The starting design is a nanobody with no settled position on its target, an XRE family transcriptional regulator from Methylobacterium, possibly just one domain of it. All the structures and binding outcomes here are computational predictions, not experimental measurements.

Target sequence: MITLTRPVFTPQDLQEVLRVRIEEAGSARVAAAALSVSAAYMLDVRHGRRPASRRLLAALGLELAIVPVEPMEGARHVA

Starting nanobody: DVQLVESGGGLVQPGGSLRLSCAASESIFILFTMAWYRQGPGEQRELVAVITSGGSADYADSVKGRFTISRDNAKNMVYLLMSNLRPEDTAVYYCNRYNGGPWGQGTQVTVSS

Computed backbone of the complex, before any changes:
Amino acid sequence: MITLTRPVFTPQDLQEVLRVRIEEAGSARVAAAALSVSAAYMLDVRHGRRPASRRLLAALGLELAIVPVEPMEGARHVA
Amino acid sequence: DVQLVESGGGLVQPGGSLRLSCAASESIFILFTMAWYRQGPGEQRELVAVITSGGSADYADSVKGRFTISRDNAKNMVYLLMSNLRPEDTAVYYCNRYNGGPWGQGTQVTVSS
């Protein structure tokens, strides 16, 4: 059994983080420079047009994770 | 819906110390720049300290060298260690993401002899 002890974030969570980073910085240009990516790329990820690269994730202190699939609430998975 | 809860305030003598705590209800807050603000009687709320998600901190000139902001992302907590407190530090202290809202009730710090 694998126990997850660290929080896991969705792509939608990442989009919100980028929105907040742009707000904090005052512009996409400044926010993107702080993460060493282009403003165009950052805006594409922020709006869900492109997936986040491993470099962007690392700059945010994140990495991709393989997580178990959970059944829907009330669903059964045993025979 | 209460997302951030401040605690740890109280009455303390000049020269004393307090540690304020901010408990976040959602883990996404570990990815934000977090801040402490304060509002003294009849004053506007002012920024006191900030800490980035990576742990870099900055301070208002009035508290530099006396206050330390820190965070523990495993516990989803932000702290403000206040040392060498002065009467002018008397205020309600608020935790939020930098430039965020809405505001909680805060925690009262009173520095008086």

Residues are numbered sequentially along each chain, not by an antibody scheme. Substitutions are always in the nanobody, whose binding loops are CDR1, CDR2 and CDR3.

## Round 1: position 98

Tyr98 in CDR3 has no dependable contacts, since the starting pose is uncertain. What does Y98R do?

Result: It ranks better and becomes the best design so far. The nanobody now has a defined pose, with Arg98 grazing the target's Glu24. A positive charge may suit this acidic stretch of helix, though so light a contact explains little.

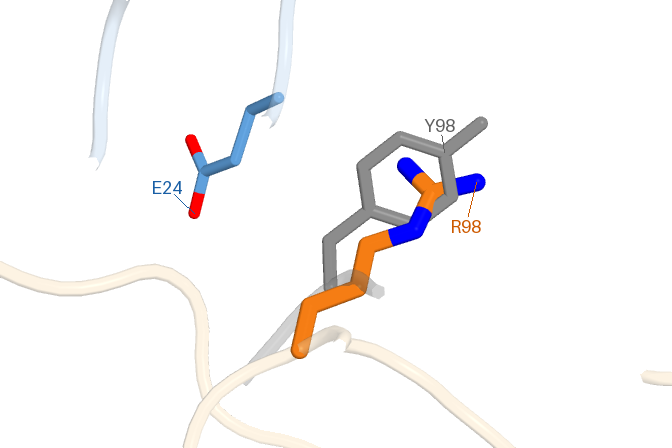
Y98R beside Glu24, with the old side chain in gray, the new one in orange and target residues in blue. Dashes in these pictures mark polar contacts in a single prediction; the description keeps to bonds found in a majority of the models.

## Round 2: positions 33 and 97

Thr33 in CDR1 brushes the target's Glu24. Arg97 in CDR3 rests on Val20 and forms a salt bridge with Glu23, close to the like-charged Arg19. How do T33N and R97I fare together?

Result: The variant ranks far worse, has no reliable pose and is dropped. Isoleucine cannot form the salt bridge, a plausible cause, though T33N may contribute.

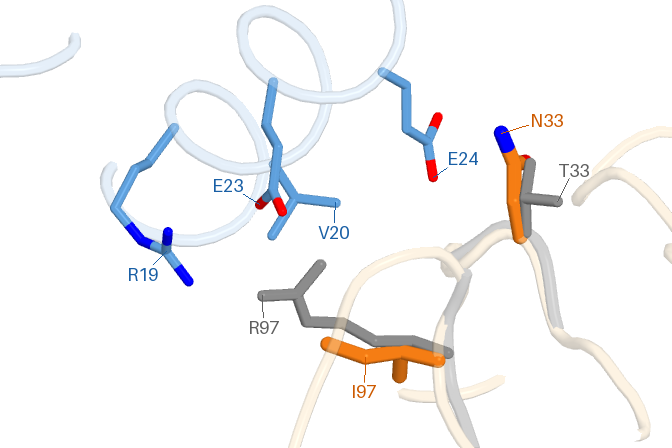
R97I and T33N overlaid on the earlier pose, with the target's Arg19, Val20, Glu23 and Glu24.

## Round 3: positions 32 and 97

Phe32 in CDR1 lies against the target's Val17 and Val20, while Arg97 pairs with Glu23. What follows from F32Y with R97Y?

Result: The pair is expected to hurt greatly and is not kept. The model cannot place this variant with confidence. F32Y only adds a hydroxyl, whereas R97Y removes a charge, making it the likelier culprit.

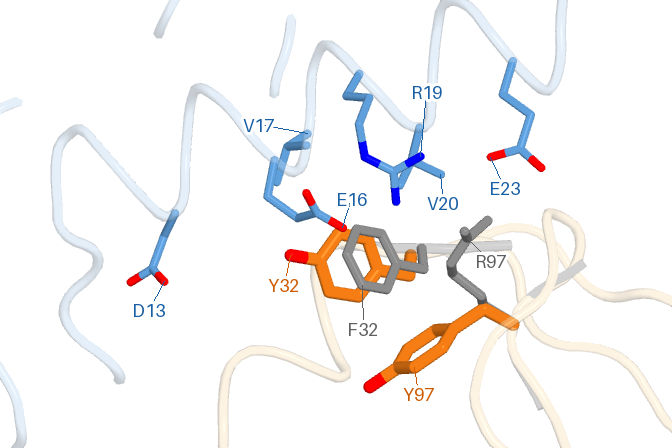
F32Y and R97Y overlaid on the earlier pose, near the target's Val17, Arg19, Val20 and Glu23.

## Round 4: positions 30 and 97

Ile30 in CDR1 leans on Phe9, in a target loop, and Arg97 still meets Val20 and Glu23. What happens with I30L and R97Q?

Result: This is a far poorer predicted binder, with an uncertain pose, and it is discarded. Glutamine is polar but neutral, so the missing charge may again matter. The effect of I30L cannot be separated out.

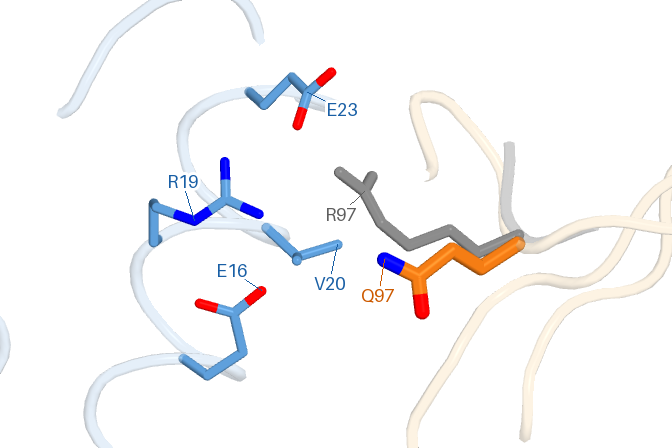
R97Q overlaid on the earlier pose, with the target's Glu16, Arg19, Val20 and Glu23.

## Round 5: positions 27 and 28

In CDR1, Ser27 touches the target's Pro7 and Phe9, and Ile28 sits against Asp13, Glu16 and Val17 on the helix. How does the design respond to S27T and I28T?

Result: It ranks far worse and loses its defined pose, so neither substitution stays. Threonine is smaller and more polar than isoleucine, and at position 28 it may cover the helix less well.

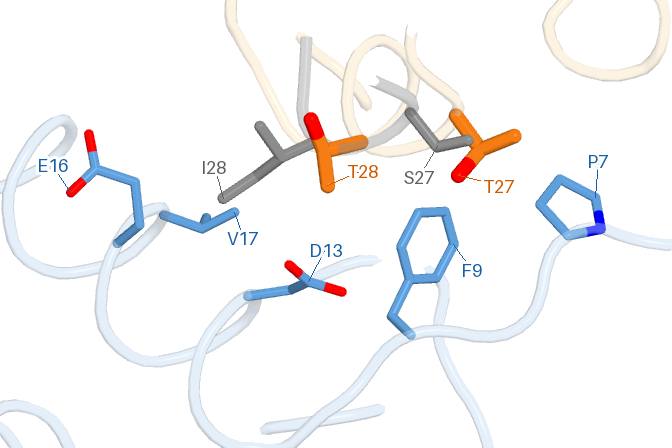
S27T and I28T with the target's Pro7, Phe9, Asp13, Glu16 and Val17.

## Round 6: positions 28 and 33

Ile28 contacts the target's Asp13, Glu16 and Val17, while Thr33 just reaches Glu24. What do two aromatic substitutions, I28W and T33Y, bring?

Result: They are predicted to destabilize the complex severely and are set aside. No dependable pose emerges. Tryptophan may be too bulky for the space isoleucine fills, although the tyrosine could also interfere.

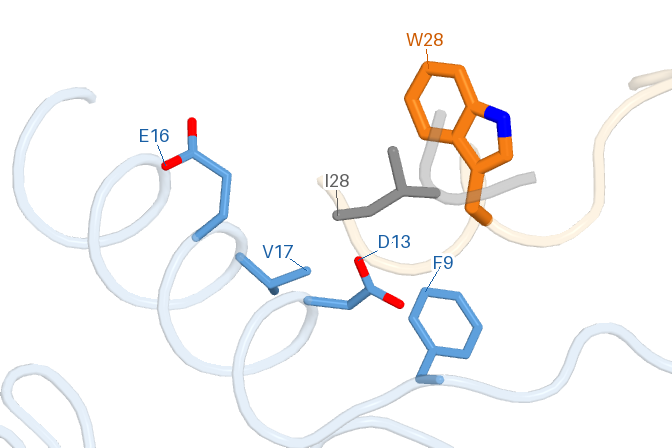
I28W with the target's Phe9, Asp13, Glu16 and Val17.

## Round 7: positions 27 and 99

Ser27 lies on the target's Pro7 and Phe9, and Asn99 in CDR3 makes glancing contact with Glu23. Where do S27T and N99K leave the design?

Result: It ranks better, and both substitutions join the best design so far. Thr27 keeps the same partners, Lys99 hydrogen-bonds to the backbone of Glu24, and the nanobody's Ile30 now also reaches Pro7. Added nonpolar contact and a positive charge near the glutamates could each help. With Thr27 accepted here, I28T looks the likelier problem in round 5.

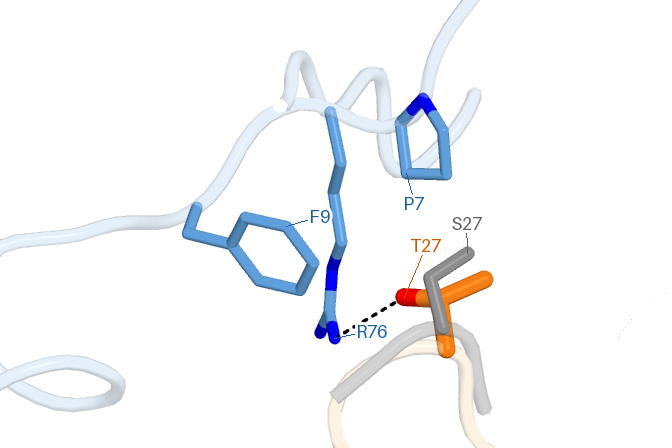
S27T with the target's Pro7, Phe9 and Arg76.

## Round 8: positions 31 and 99

Leu31 in CDR1 nestles among the target's Phe9, Val17 and Leu62, and Lys99 bonds to the Glu24 backbone. What is the effect of L31W with K99H?

Result: The combination is predicted to be very harmful and is rejected. Its pose is unresolved. Tryptophan may overfill the hydrophobic patch, while histidine lacks lysine's reach and most of its charge.

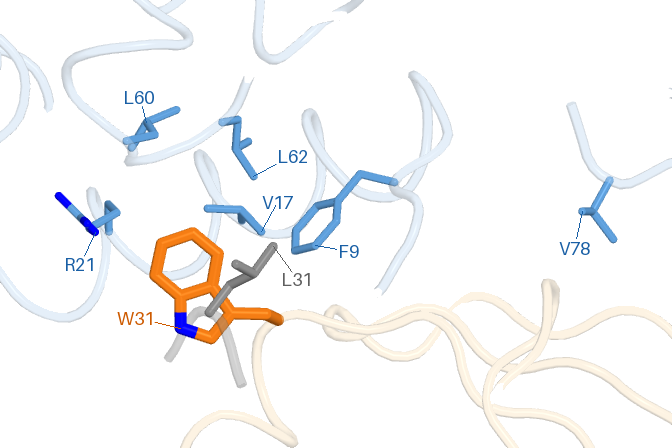
L31W among the target's Phe9, Val17, Arg21, Leu60 and Leu62.

## Round 9: positions 34 and 53

Met34 in CDR1 has no consistent target contact, and Ser53 in CDR2 skims the target's Arg21. What comes of M34R and S53D?

Result: A better predicted binder emerges and takes over as the best design so far. Asp53 forms a salt bridge with Arg21, while Arg34 has no regular partner on the target. The new charge pair is the most apparent explanation, but neither substitution is tested alone.

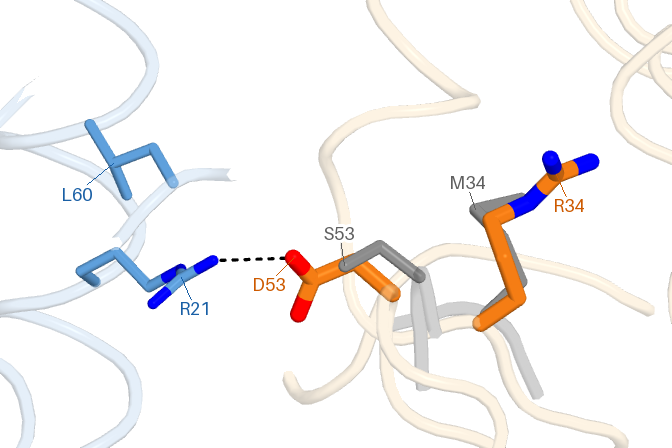
S53D and M34R, with the target's Arg21 and Leu60.

## Round 10: positions 31 and 33

Leu31 fits against the target's Phe9, Val17 and Leu62, and Thr33 lightly touches Glu24. How does L31F plus T33N compare?

Result: It ranks far worse and goes no further. Phe31 keeps those partners, adds Leu60 and hydrogen-bonds through its backbone to Arg21, while Asn33 still grazes Glu24. Elsewhere in the nanobody, Ile28 gains Phe9, but Ile30 loses Pro7 and Arg98 no longer rests on Glu24. The larger ring may shift the fit, so new contacts need not mean a better interface.

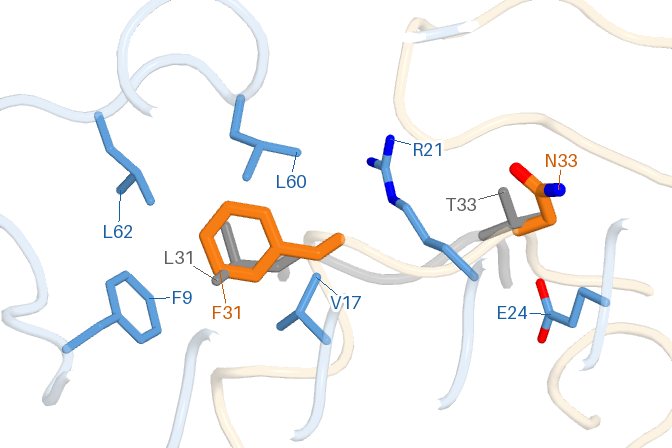
L31F and T33N with the target's Phe9, Val17, Arg21, Glu24, Leu60 and Leu62.

## Round 11: positions 32 and 33

Phe32 covers the target's Val17 and Val20, and Thr33 sits at the edge of Glu24. What do F32Y and T33E do?

Result: Together they are expected to hurt badly, and neither is retained. Tyr32 preserves both valine contacts, and the backbone of the nanobody's Lys99 gains a hydrogen bond to Glu24. However, Glu33 puts a negative charge beside Glu24, and repulsion is the likely cost.

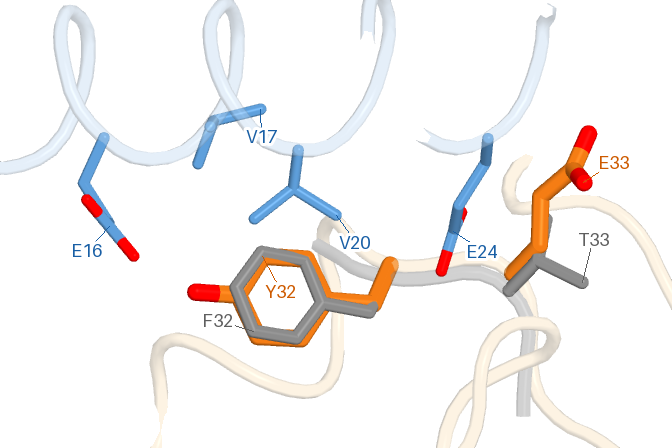
F32Y and T33E with the target's Glu16, Val17, Val20 and Glu24.

## Round 12: positions 32 and 97

Phe32 rests on the target's Val17 and Val20. Arg97, still by Arg19 and Val20, now bridges to both Glu23 and Glu24. How do F32D and R97K turn out?

Result: The variant ranks far worse, cannot be placed reliably and is abandoned. Aspartate is a poor match for two valines. Lysine keeps the charge but may not span two glutamates as arginine does, so either substitution could be responsible.

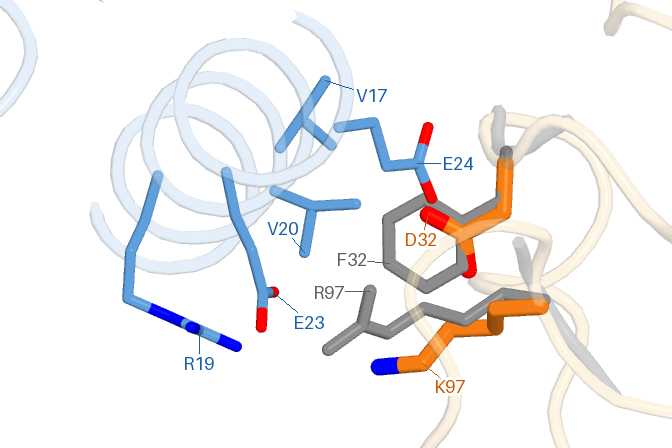
R97K and F32D overlaid on the earlier pose, with the target's Val17, Arg19, Val20, Glu23 and Glu24.

## Round 13: positions 32 and 98

Phe32 spans the target's Val17 and Val20, and Arg98 lies along Glu24. What changes with F32V and R98H?

Result: The design ranks worse, so the best design so far stands. Val32 reaches only Val20, and His98 hardly meets Glu24. The nanobody's Ile30 loses Phe9, though Leu31 gains a backbone hydrogen bond to Arg21. Both shorter side chains seem to cover less of the helix.

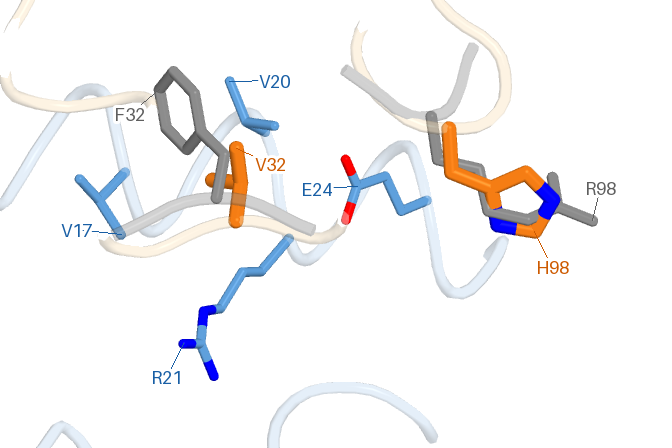
F32V and R98H with the target's Val17, Val20, Arg21 and Glu24.

## Round 14: position 28

Ile28 sits on the target's Asp13, Glu16 and Val17. What does I28F do by itself?

Result: It is predicted to destabilize the complex greatly and is not adopted. The pose becomes uncertain. Phenylalanine is also hydrophobic, so shape probably matters here, consistent with the threonine and tryptophan variants.

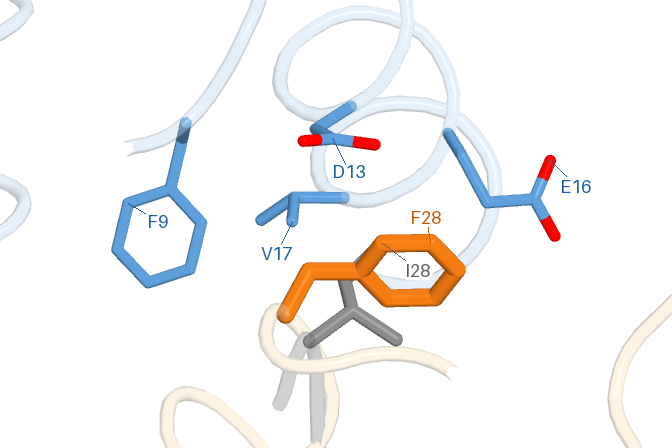
I28F with the target's Phe9, Asp13, Glu16 and Val17.

## Round 15: positions 32 and 101

Phe32 contacts the target's Val17 and Val20, while Gly101 in CDR3 has no lasting target contact. How does F32Y fare with G101R?

Result: The pair is predicted to be helpful and enters the best design so far. Tyr32 holds both valines and Arg101 finds no steady partner, so their contacts do not explain the gain. The result does point toward R97Y and T33E as the liabilities in rounds 3 and 11.

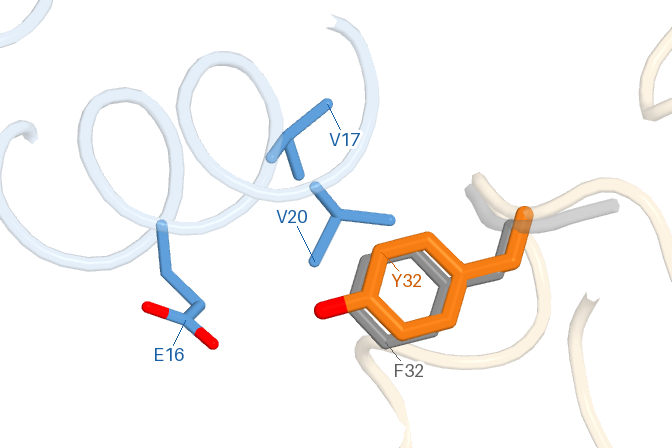
F32Y with the target's Glu16, Val17 and Val20.

## Round 16: positions 53 and 97

Asp53 pairs with the target's Arg21, and Arg97 lies on Val20 near Arg19, bridging to Glu23 and Glu24. What about D53E with R97Y?

Result: This far poorer predicted binder has no trustworthy pose and is dropped. D53E keeps its charge while R97Y forfeits the salt bridges, which makes position 97 the stronger suspect.

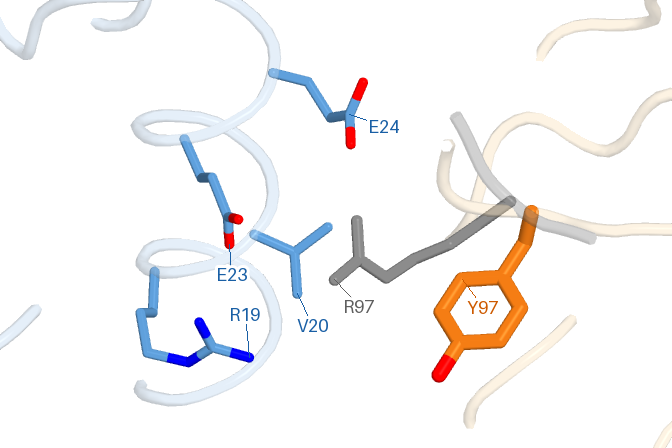
R97Y with the target's Arg19, Val20, Glu23 and Glu24.

## The overall best design

The design from round 15 carries S27T, F32Y, M34R, S53D, Y98R, N99K and G101R. It ranks far better than the start, and its predicted interface is confident.

Final nanobody: DVQLVESGGGLVQPGGSLRLSCAASETIFILYTRAWYRQGPGEQRELVAVITDGGSADYADSVKGRFTISRDNAKNMVYLLMSNLRPEDTAVYYCNRRKGRPWGQGTQVTVSS

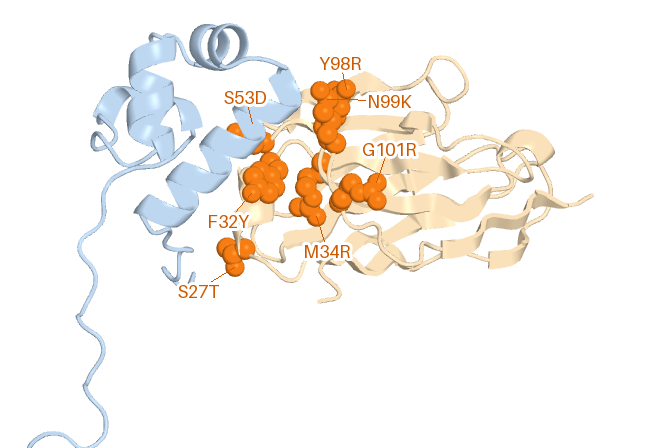
The whole final complex, with the target in pale blue, the nanobody in pale orange and side chains that differ from the start as orange spheres.

## What this target wants

The predictions favor a closely fitted, largely nonpolar CDR1. Thr27 and Ile30 cover the target's Pro7 and Phe9, Ile28 lies on Asp13, Glu16 and Val17, and Leu31 meets Phe9, Val17 and Leu62. An aromatic ring at position 32 spans Val17 and Val20.

They also favor complementary charges. The nanobody's Asp53 pairs with the target's Arg21, and Arg97 bridges to Glu23 and Glu24. Arg98 and Lys99 both rest on Glu24, with hydrogen bonds from the Arg98 backbone to Glu24 and from Lys99 to the backbone of Glu23.

The predictions argue against aromatic bulk at binder positions 28 and 31, a small or charged residue at 32, a negative charge at 33, and replacing Arg97. Apart from I28F, these warnings rest on paired substitutions and are inferences. Even so, every variant lacking Arg97 ranks far worse and loses its defined pose.